Substitutions in an antibody Fv against a clostridial Dabb family protein

Target, a Dabb family protein from Clostridia (possibly one domain of it): MVKHIILWKLKEEYNTDEVKNGIKEGLEGLMGNIPGLLEISVQTEKLESSTADVMLYSVFEDEAALRGYAVHPSHVEVANSKVRPFTESRYCMDFSE

Starting antibody Fv: VH: DVQLQESGPGLVKPSQSLSLTCSVTGYSDTDEYFESWIRQFPGNKLEWMGYIWDDGYIDFNPSLKSRFSITRDTSKNQFFLKLNSVTTEDTATYYCTRFELGNVIKEFWGQGTSVTVSS VL: DIQLTQTTSSLSASLGDRVTISCRASQDIYKYLNWYQQKPDGTVKLLIYYTSYLLSGVPSRFTASGSGRDYSLAISNLEQEDIATYFCQQIYSTPYTFGGGTKLEIK

Predicted structure:
Amino acid sequence: MVKHIILWKLKEEYNTDEVKNGIKEGLEGLMGNIPGLLEISVQTEKLESSTADVMLYSVFEDEAALRGYAVHPSHVEVANSKVRPFTESRYCMDFSE
Amino acid sequence: DVQLQESGPGLVKPSQSLSLTCSVTGYSDTDEYFESWIRQFPGNKLEWMGYIWDDGYIDFNPSLKSRFSITRDTSKNQFFLKLNSVTTEDTATYYCTRFELGNVIKEFWGQGTSVTVSS
Amino acid sequence: DIQLTQTTSSLSASLGDRVTISCRASQDIYKYLNWYQQKPDGTVKLLIYYTSYLLSGVPSRFTASGSGRDYSLAISNLEQEDIATYFCQQIYSTPYTFGGGTKLEIK
């Protein structure tokens, strides 16, 4: 199994509950539509010690499924409409277990 | 939009290494993409050779893995093919490509460069 | 490796016709299939990605569908500019293999 974890920092003017909820609903809504996607959740609530604003946690059957997700039109639409316009920085950690 | 151009030798002797450069110019509205080498043999068969993603992830056609490498120089907007120990079976037209995951999906191909492996 | 078979290697049709090009995979590829056009001068472009999504600038007379192992590209109202060879490619699993191509000629 492959895990795909992303931490985002939002642009200051877009660090709102509306934007965070859009990211969460858009990405979690991909469940069942992406071959090999096993789990997906977006954390938008954080403690004051957090330096990031939003976290994606996702699990894929294998690395082929993760790469397929990247090019899947449903994911591309969510990424371009709900994520990219509002994010300042992105840290990604992919690993297998 | 971006434009891709292959460059390198058109003639290589058997047992030598083939090196090709793809120069990427123009405008891209995304930092999410992958770049590939694809070759077309006499008789029109296409073969995917390998790719490199924006994050540096690489994969190759297993039939070529020991001989083929793909690398990138982001400061020059170029990526490269190296194919070791060539034979006449490597005679083909070589294309570089770029697949972009921007606002809309786009893929760009170079014009192709003909490579002949002959003594 | 996943093999793609385009059983029709060449196809002859008249201007204004509708043609269909088939591609069959050796296993389920879960709609991860692209269609390419290669003009006689060697120019290649992606027409359709992920079974049915038209790339920007591709005429709407190109359509495609499929699932599982069986996929097709349809071209309506054939025009002279559609003279080309059409290839399918799977992008489910590396190596991203291609079909053998279907050459379209206007008679």
């Amino acid at each position: 199994m492959v895990k795909h974890i992303i931490l985002w920092k939002l642009k200051e003017e877009y660090n709102t509950d509306e934007v965070k909820n859009g990211i969460k609903e858009g990405l979690e809504g991909l469940m069942g539509n992406i071959p090999g996607l096993l789990e997906i959740s977006v954390q938008t609530e954080k403690l004051e010690s957090s330096t990031a604003d939003v976290m994606l946690y996702s699990v894929f059957e294998d690395e082929a499924a993760l790469r397929g997700y990247a090019v899947h039109p449903s994911h591309v639409e969510v990424a371009n409409s709900k994520v990219r316009p509002f994010t300042e920085s992105r840290y990604c950690m992919d690993f297998s277990e | 939009d971006v434009q891709l151009q292959e460059s390198g030798p058109g003639l290589v002797k058997p047992s030598q290494s083939l090196s090709l450069t793809c120069s990427v110019t123009g405008y891209s509205d995304t930092d999410e993409y992958f770049e590939s080498w694809i070759r077309q043999f006499p008789g029109n068969k296409l073969e995917w050779m390998g790719y490199i993603w924006d994050d540096g992830y690489i994969d190759f056609n297993p039939s070529l893995k020991s001989r083929f490498s793909i690398t990138r120089d982001t400061s020059k907007n170029q990526f490269f093919l190296k194919l070791n120990s060539v034979t006449t079976e490597d005679t083909a037209t070589y294309y570089c490509t770029r697949f972009e995951l921007g606002n809309v999906i786009k893929e760009f191909w170079g014009q192709g460069t003909s490579v002949t492996v002959s003594s | 490796d996943i093999q793609l078979t385009q059983t029709t290697s060449s196809l002859s049709a008249s201007l204004g016709d509708r043609v269909t090009i088939s591609c069959r995979a050796s296993q389920d590829i879960y709609k991860y299939l692209n269609w390419y056009q290669q003009k006689p001068d060697g120019t290649v472009k992606l027409l359709i990605y992920y079974t049915s999504y038209l790339l920007s600038g591709v005429p709407s007379r190109f359509t495609a569908s499929g699932s599982g192992r069986d996929y097709s590209l349809a071209i309506s109202n054939l025009e002279q500019e559609d003279i080309a060879t059409y290839f399918c490619q799977q992008i489910y699993s590396t190596p991203y293999t291609f079909g053998g191509g279907t050459k379209l000629e206007i008679k």

The site was largely helical, taking in target Arg67, Gly68, Ala70, Val71, Pro73, Val76 and Asn80, while loops supplied Pro35, His72 and Arg84. At the start, the antibody's heavy chain (HC) reached from Arg67 to Arg84, and its light chain (LC) set tyrosines around Pro35, His72 and Pro73.

Binder residues are marked HC or LC and numbered sequentially along each chain; other numbered residues are the target's. None of these antibodies was made or assayed, so every structure and outcome is a prediction.

1. The first step, HC E32S, replaced a CDR-H1 glutamate that formed a salt bridge with target Arg84. It brought a predicted gain and became the running best. The serine only grazed Arg84 at this stage, while LC Tyr32 picked up contact with target Val71. The salt bridge may not have repaid the cost of stripping water from the glutamate.

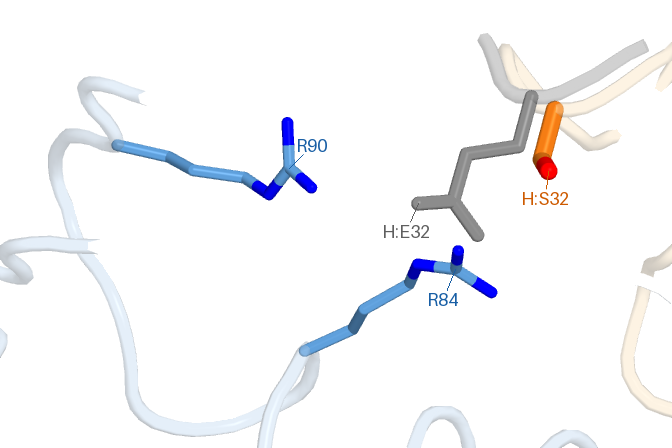
HC E32S beside target Arg84 and Arg90, with the old side chain gray, the new one orange and target residues blue. Each close-up shows one of several predicted models, with close polar atoms joined by dashes; the discussion ignores those that don't recur across predictions.

2. HC F99L changed a CDR-H3 phenylalanine that had no lasting contact with the target. The variant was more likely to bind, by the model, and was carried forward. Leucine also stayed clear of the target, and HC Leu101 lost its packing against Val71. These contacts did not explain the gain, although a smaller side chain might have let the loop settle differently.

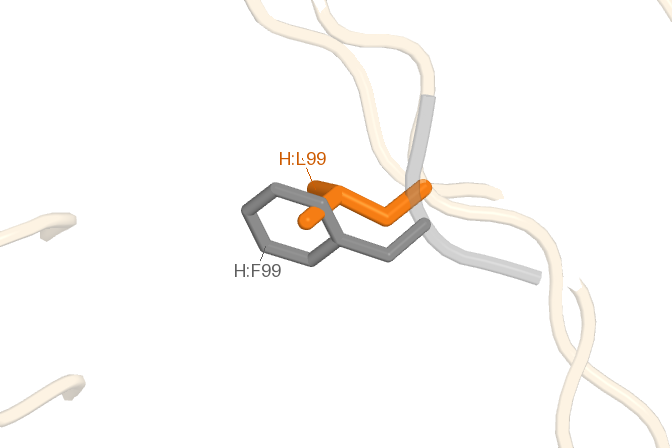
HC F99L, with no target residue near enough to draw.

3. In CDR-H2, HC Y51F removed the hydroxyl from a tyrosine that just brushed target Arg67. The result was a predicted loss, so tyrosine stayed. Phenylalanine made no consistent target contact. The hydroxyl perhaps suited the polar surroundings of Arg67 or supported neighboring binder residues, but so faint a contact left the cause uncertain.

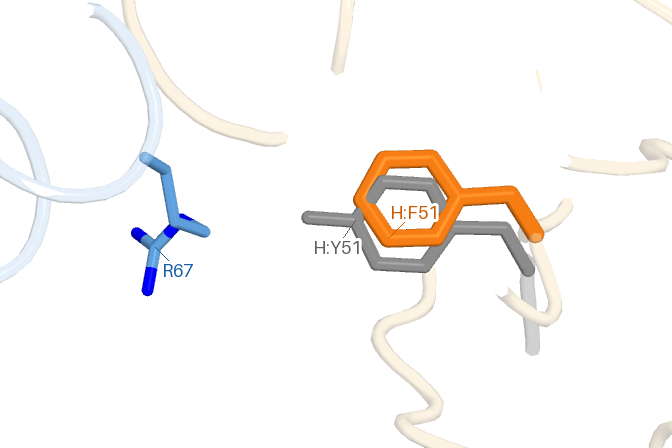
HC Y51F with target Arg67.

4. LC Y49W enlarged a framework tyrosine that was hydrogen-bonded to the backbone of target Val71. This was predicted to be damaging and was dropped. Tryptophan kept the bond and also packed against Val71, but HC Ile105 lost contact with target Val76. The larger ring may have improved its own fit at the expense of packing elsewhere.

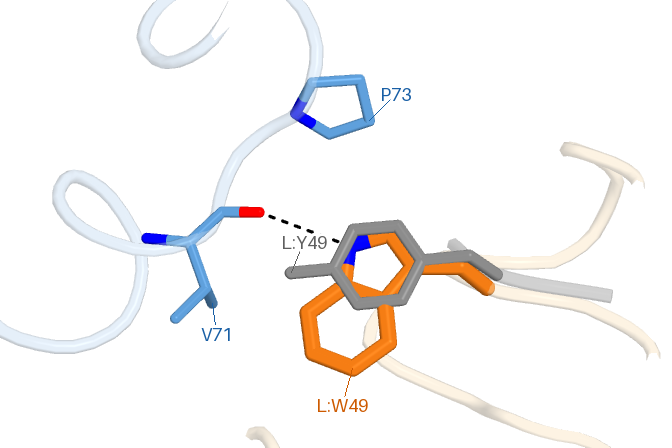
LC Y49W with target Val71 and Pro73.

5. HC L101N put an amide in place of a CDR-H3 leucine that lay against target Val76 and hydrogen-bonded through its backbone to Asn80. A large predicted loss followed, and the running best stood. The variant could not be placed reliably on the target, so its contacts were unknown. Since asparagine is close to leucine in size but polar, the position probably needed a hydrophobic partner for Val76.

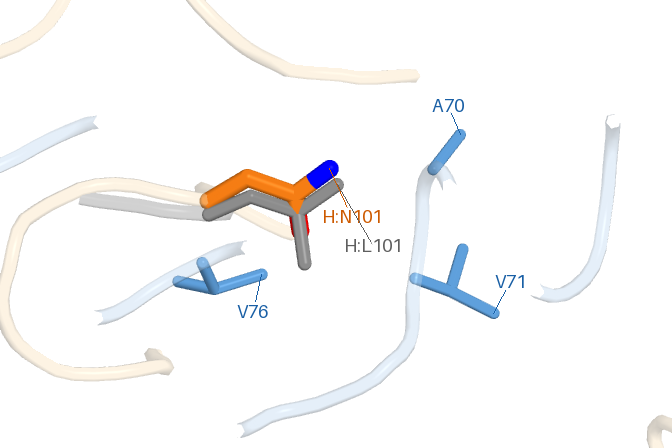
HC L101N laid onto the earlier design's pose, with target Ala70, Val71 and Val76.

6. LC I91L exchanged a CDR-L3 isoleucine, in glancing contact with target Val71, for its isomer. Predicted binding hardly moved, and isoleucine was retained. Leucine had no persistent contact, suggesting that the branching of this side chain mattered little to the interface.

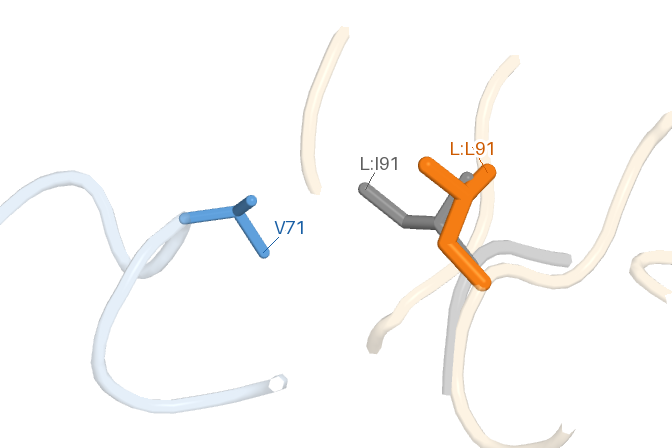
LC I91L with target Val71.

7. LC Y30R introduced a positive charge in CDR-L1, where tyrosine had rested on target Pro35. The substitution was predicted to be advantageous and joined HC E32S + HC F99L in the running best. Arginine still lay against Pro35 and added a salt bridge to target Glu61. Its hydrocarbon stem apparently took over the ring's packing, while its charged tip reached an acid that tyrosine had left unused.

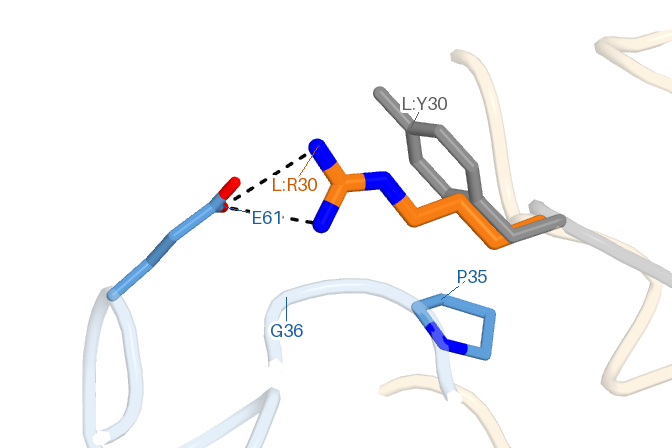
LC Y30R with target Pro35, Gly36 and Glu61.

8. LC Y50R made the same exchange in CDR-L2, at a tyrosine that hydrogen-bonded to target His72 and packed against His72 and Pro73. By the model, this variant was far less likely to bind, and it was discarded. No trustworthy arrangement of the complex emerged. A flexible, charged chain was probably a poor replacement for a flat ring fitted against histidine and proline.

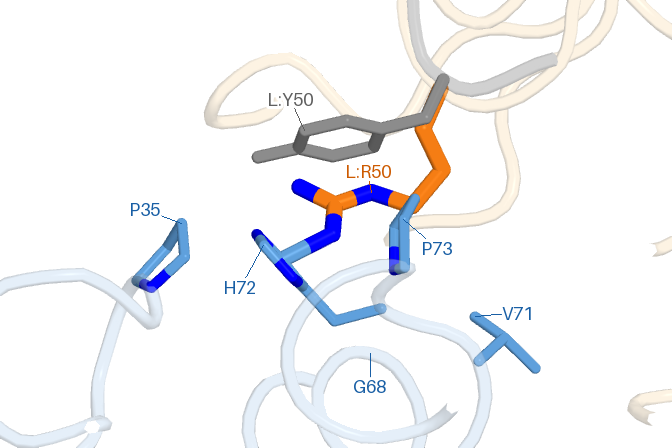
LC Y50R with target Pro35, Gly68, Val71, His72 and Pro73.

9. HC F34L trimmed a CDR-H1 phenylalanine that skimmed target Val71. It was predicted to be tolerated, but was not adopted. Leucine touched Val71 just as lightly, so an aromatic ring seemed unnecessary here.

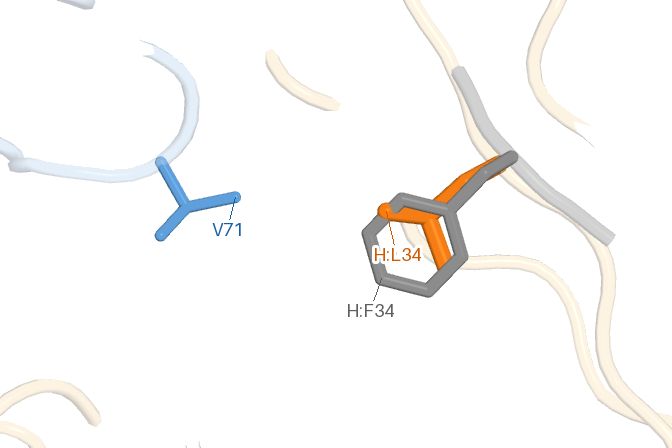
HC F34L with target Val71.

10. LC Y50I returned to the tyrosine that engaged target His72 and Pro73, this time with a branched hydrophobic residue. It gave a predicted loss, milder than arginine's, and was not kept. Isoleucine packed against Val71 and Pro73 but gave up both the bond and the packing with His72. Elsewhere, HC Leu101 gained contact with Val71 and LC Tyr49 with Pro73, while LC Tyr32 left Val71 and HC Ser32 lost a hydrogen bond it had by then formed with Arg84. Together with step 8, this suggested that hydrophobic bulk replaced only part of tyrosine's role, and that engaging His72 mattered.

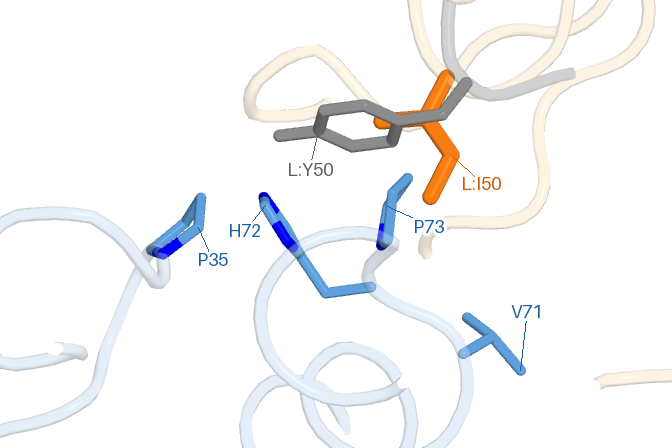
LC Y50I with target Pro35, Val71, His72 and Pro73.

11. HC I105R placed a charge where a CDR-H3 isoleucine sat against target Val76. It was predicted to be severely damaging, and isoleucine stayed. Arginine hydrogen-bonded to the backbone of target Val71, HC Leu101 shifted from Val76 to Val71, and LC Tyr32 lost its Val71 contact. Val76 thus lost its hydrophobic cover, for which a new polar bond was probably little compensation.

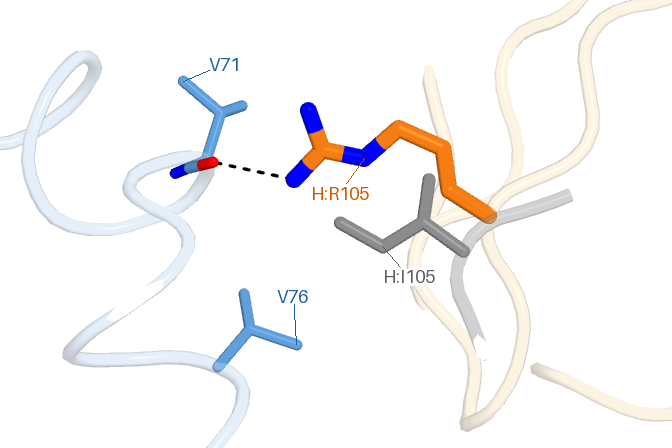
HC I105R with target Val71 and Val76.

12. HC Y57T shortened a CDR-H2 residue whose ring lay against target Arg67. Binding became less likely, by the model, leaving the running best unchanged. Threonine made no stable target contact, although LC Tyr49 gained packing with Pro73. An aromatic face offers arginine a broad surface, which threonine was presumably too small to supply.

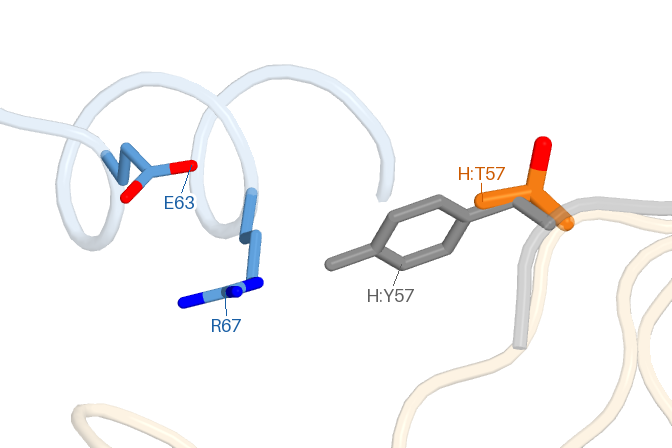
HC Y57T with target Glu63 and Arg67.

13. LC Y53H swapped one ring for another at a CDR-L2 position touching target Pro73. There was no clear predicted gain or loss, and tyrosine remained. Histidine preserved the contact, suggesting that a smaller ring served the proline about equally well.

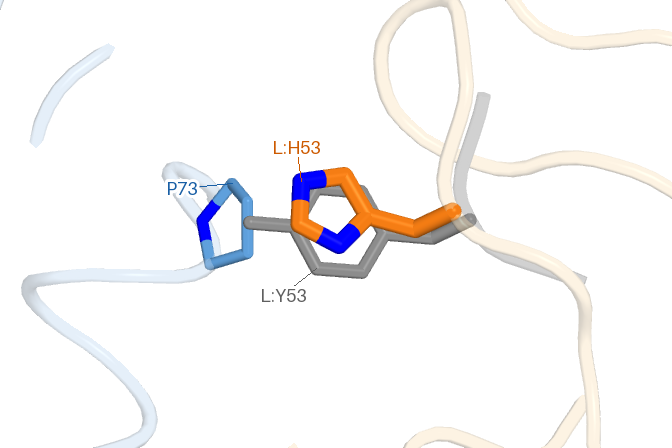
LC Y53H with target Pro73.

14. HC N103A removed the amide of a CDR-H3 asparagine in marginal contact with target Asn80. The prediction was neutral, and the substitution was not carried forward. Alanine stayed at the fringe of Asn80, whose hydrogen bonds came from the backbone of HC Leu101 and HC Gly102. That probably made this side chain dispensable.

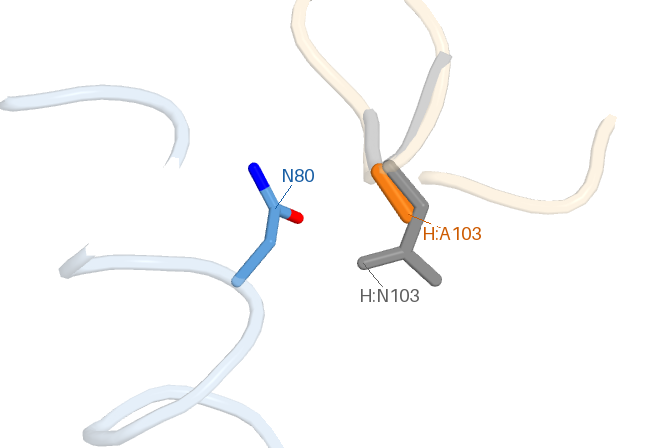
HC N103A with target Asn80.

15. HC S32R replaced the serine from step 1, which was hydrogen-bonded to target Arg84. The variant was about as likely to bind, by the model, and serine was kept. The new arginine packed against Arg84, bringing like charges close, so added contact may have offset repulsion. With serine and arginine faring similarly and glutamate worse than serine, charge pairing did not appear to govern this position.

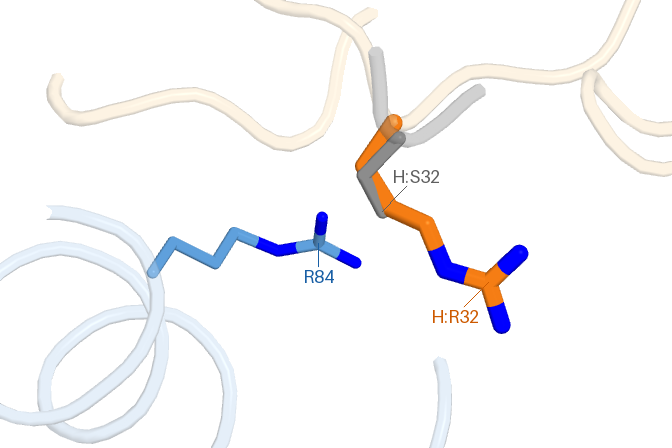
HC S32R with target Arg84.

The best design overall was HC E32S + HC F99L + LC Y30R, with a large predicted gain over the start and a confidently modelled interface.

Final sequence: VH: DVQLQESGPGLVKPSQSLSLTCSVTGYSDTDSYFESWIRQFPGNKLEWMGYIWDDGYIDFNPSLKSRFSITRDTSKNQFFLKLNSVTTEDTATYYCTRLELGNVIKEFWGQGTSVTVSS VL: DIQLTQTTSSLSASLGDRVTISCRASQDIRKYLNWYQQKPDGTVKLLIYYTSYLLSGVPSRFTASGSGRDYSLAISNLEQEDIATYFCQQIYSTPYTFGGGTKLEIK

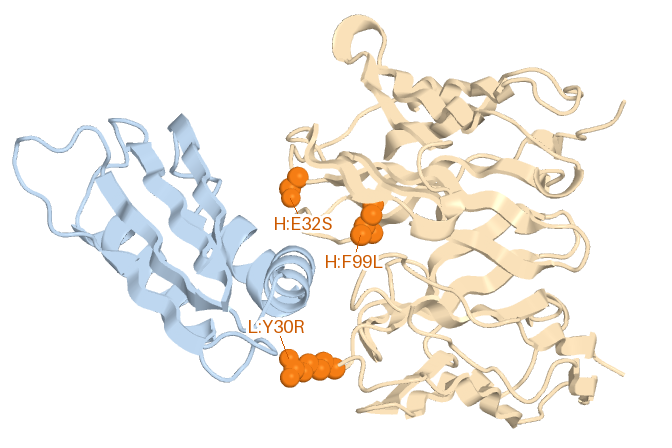
The whole final complex, with the target pale blue, the binder pale orange and side chains that differ from the start as orange spheres.

Against this target, the predictions favored hydrophobic side chains at HC 101 and HC 105 to cover Val76, with the CDR-H3 backbone bonding to Asn80. They favored tyrosine at LC 50 for His72 and Pro73, at LC 49 for the Val71 backbone, and at HC 57 and HC 51 near Arg67. HC Trp53 and LC Tyr32 added aromatic packing around Val71, but were never varied. Gains came from arginine at LC 30, which spanned Pro35 and Glu61, from serine in place of glutamate at HC 32, and from leucine at HC 99, away from direct contact. HC 34, HC 103, LC 53 and LC 91 each tolerated the substitution tried.

The predictions most strongly disfavored polar or charged side chains facing Val76 and arginine at LC 50. They also went against extra bulk at LC 49, losing the hydroxyl at HC 51, and losing the ring at LC 50 or HC 57.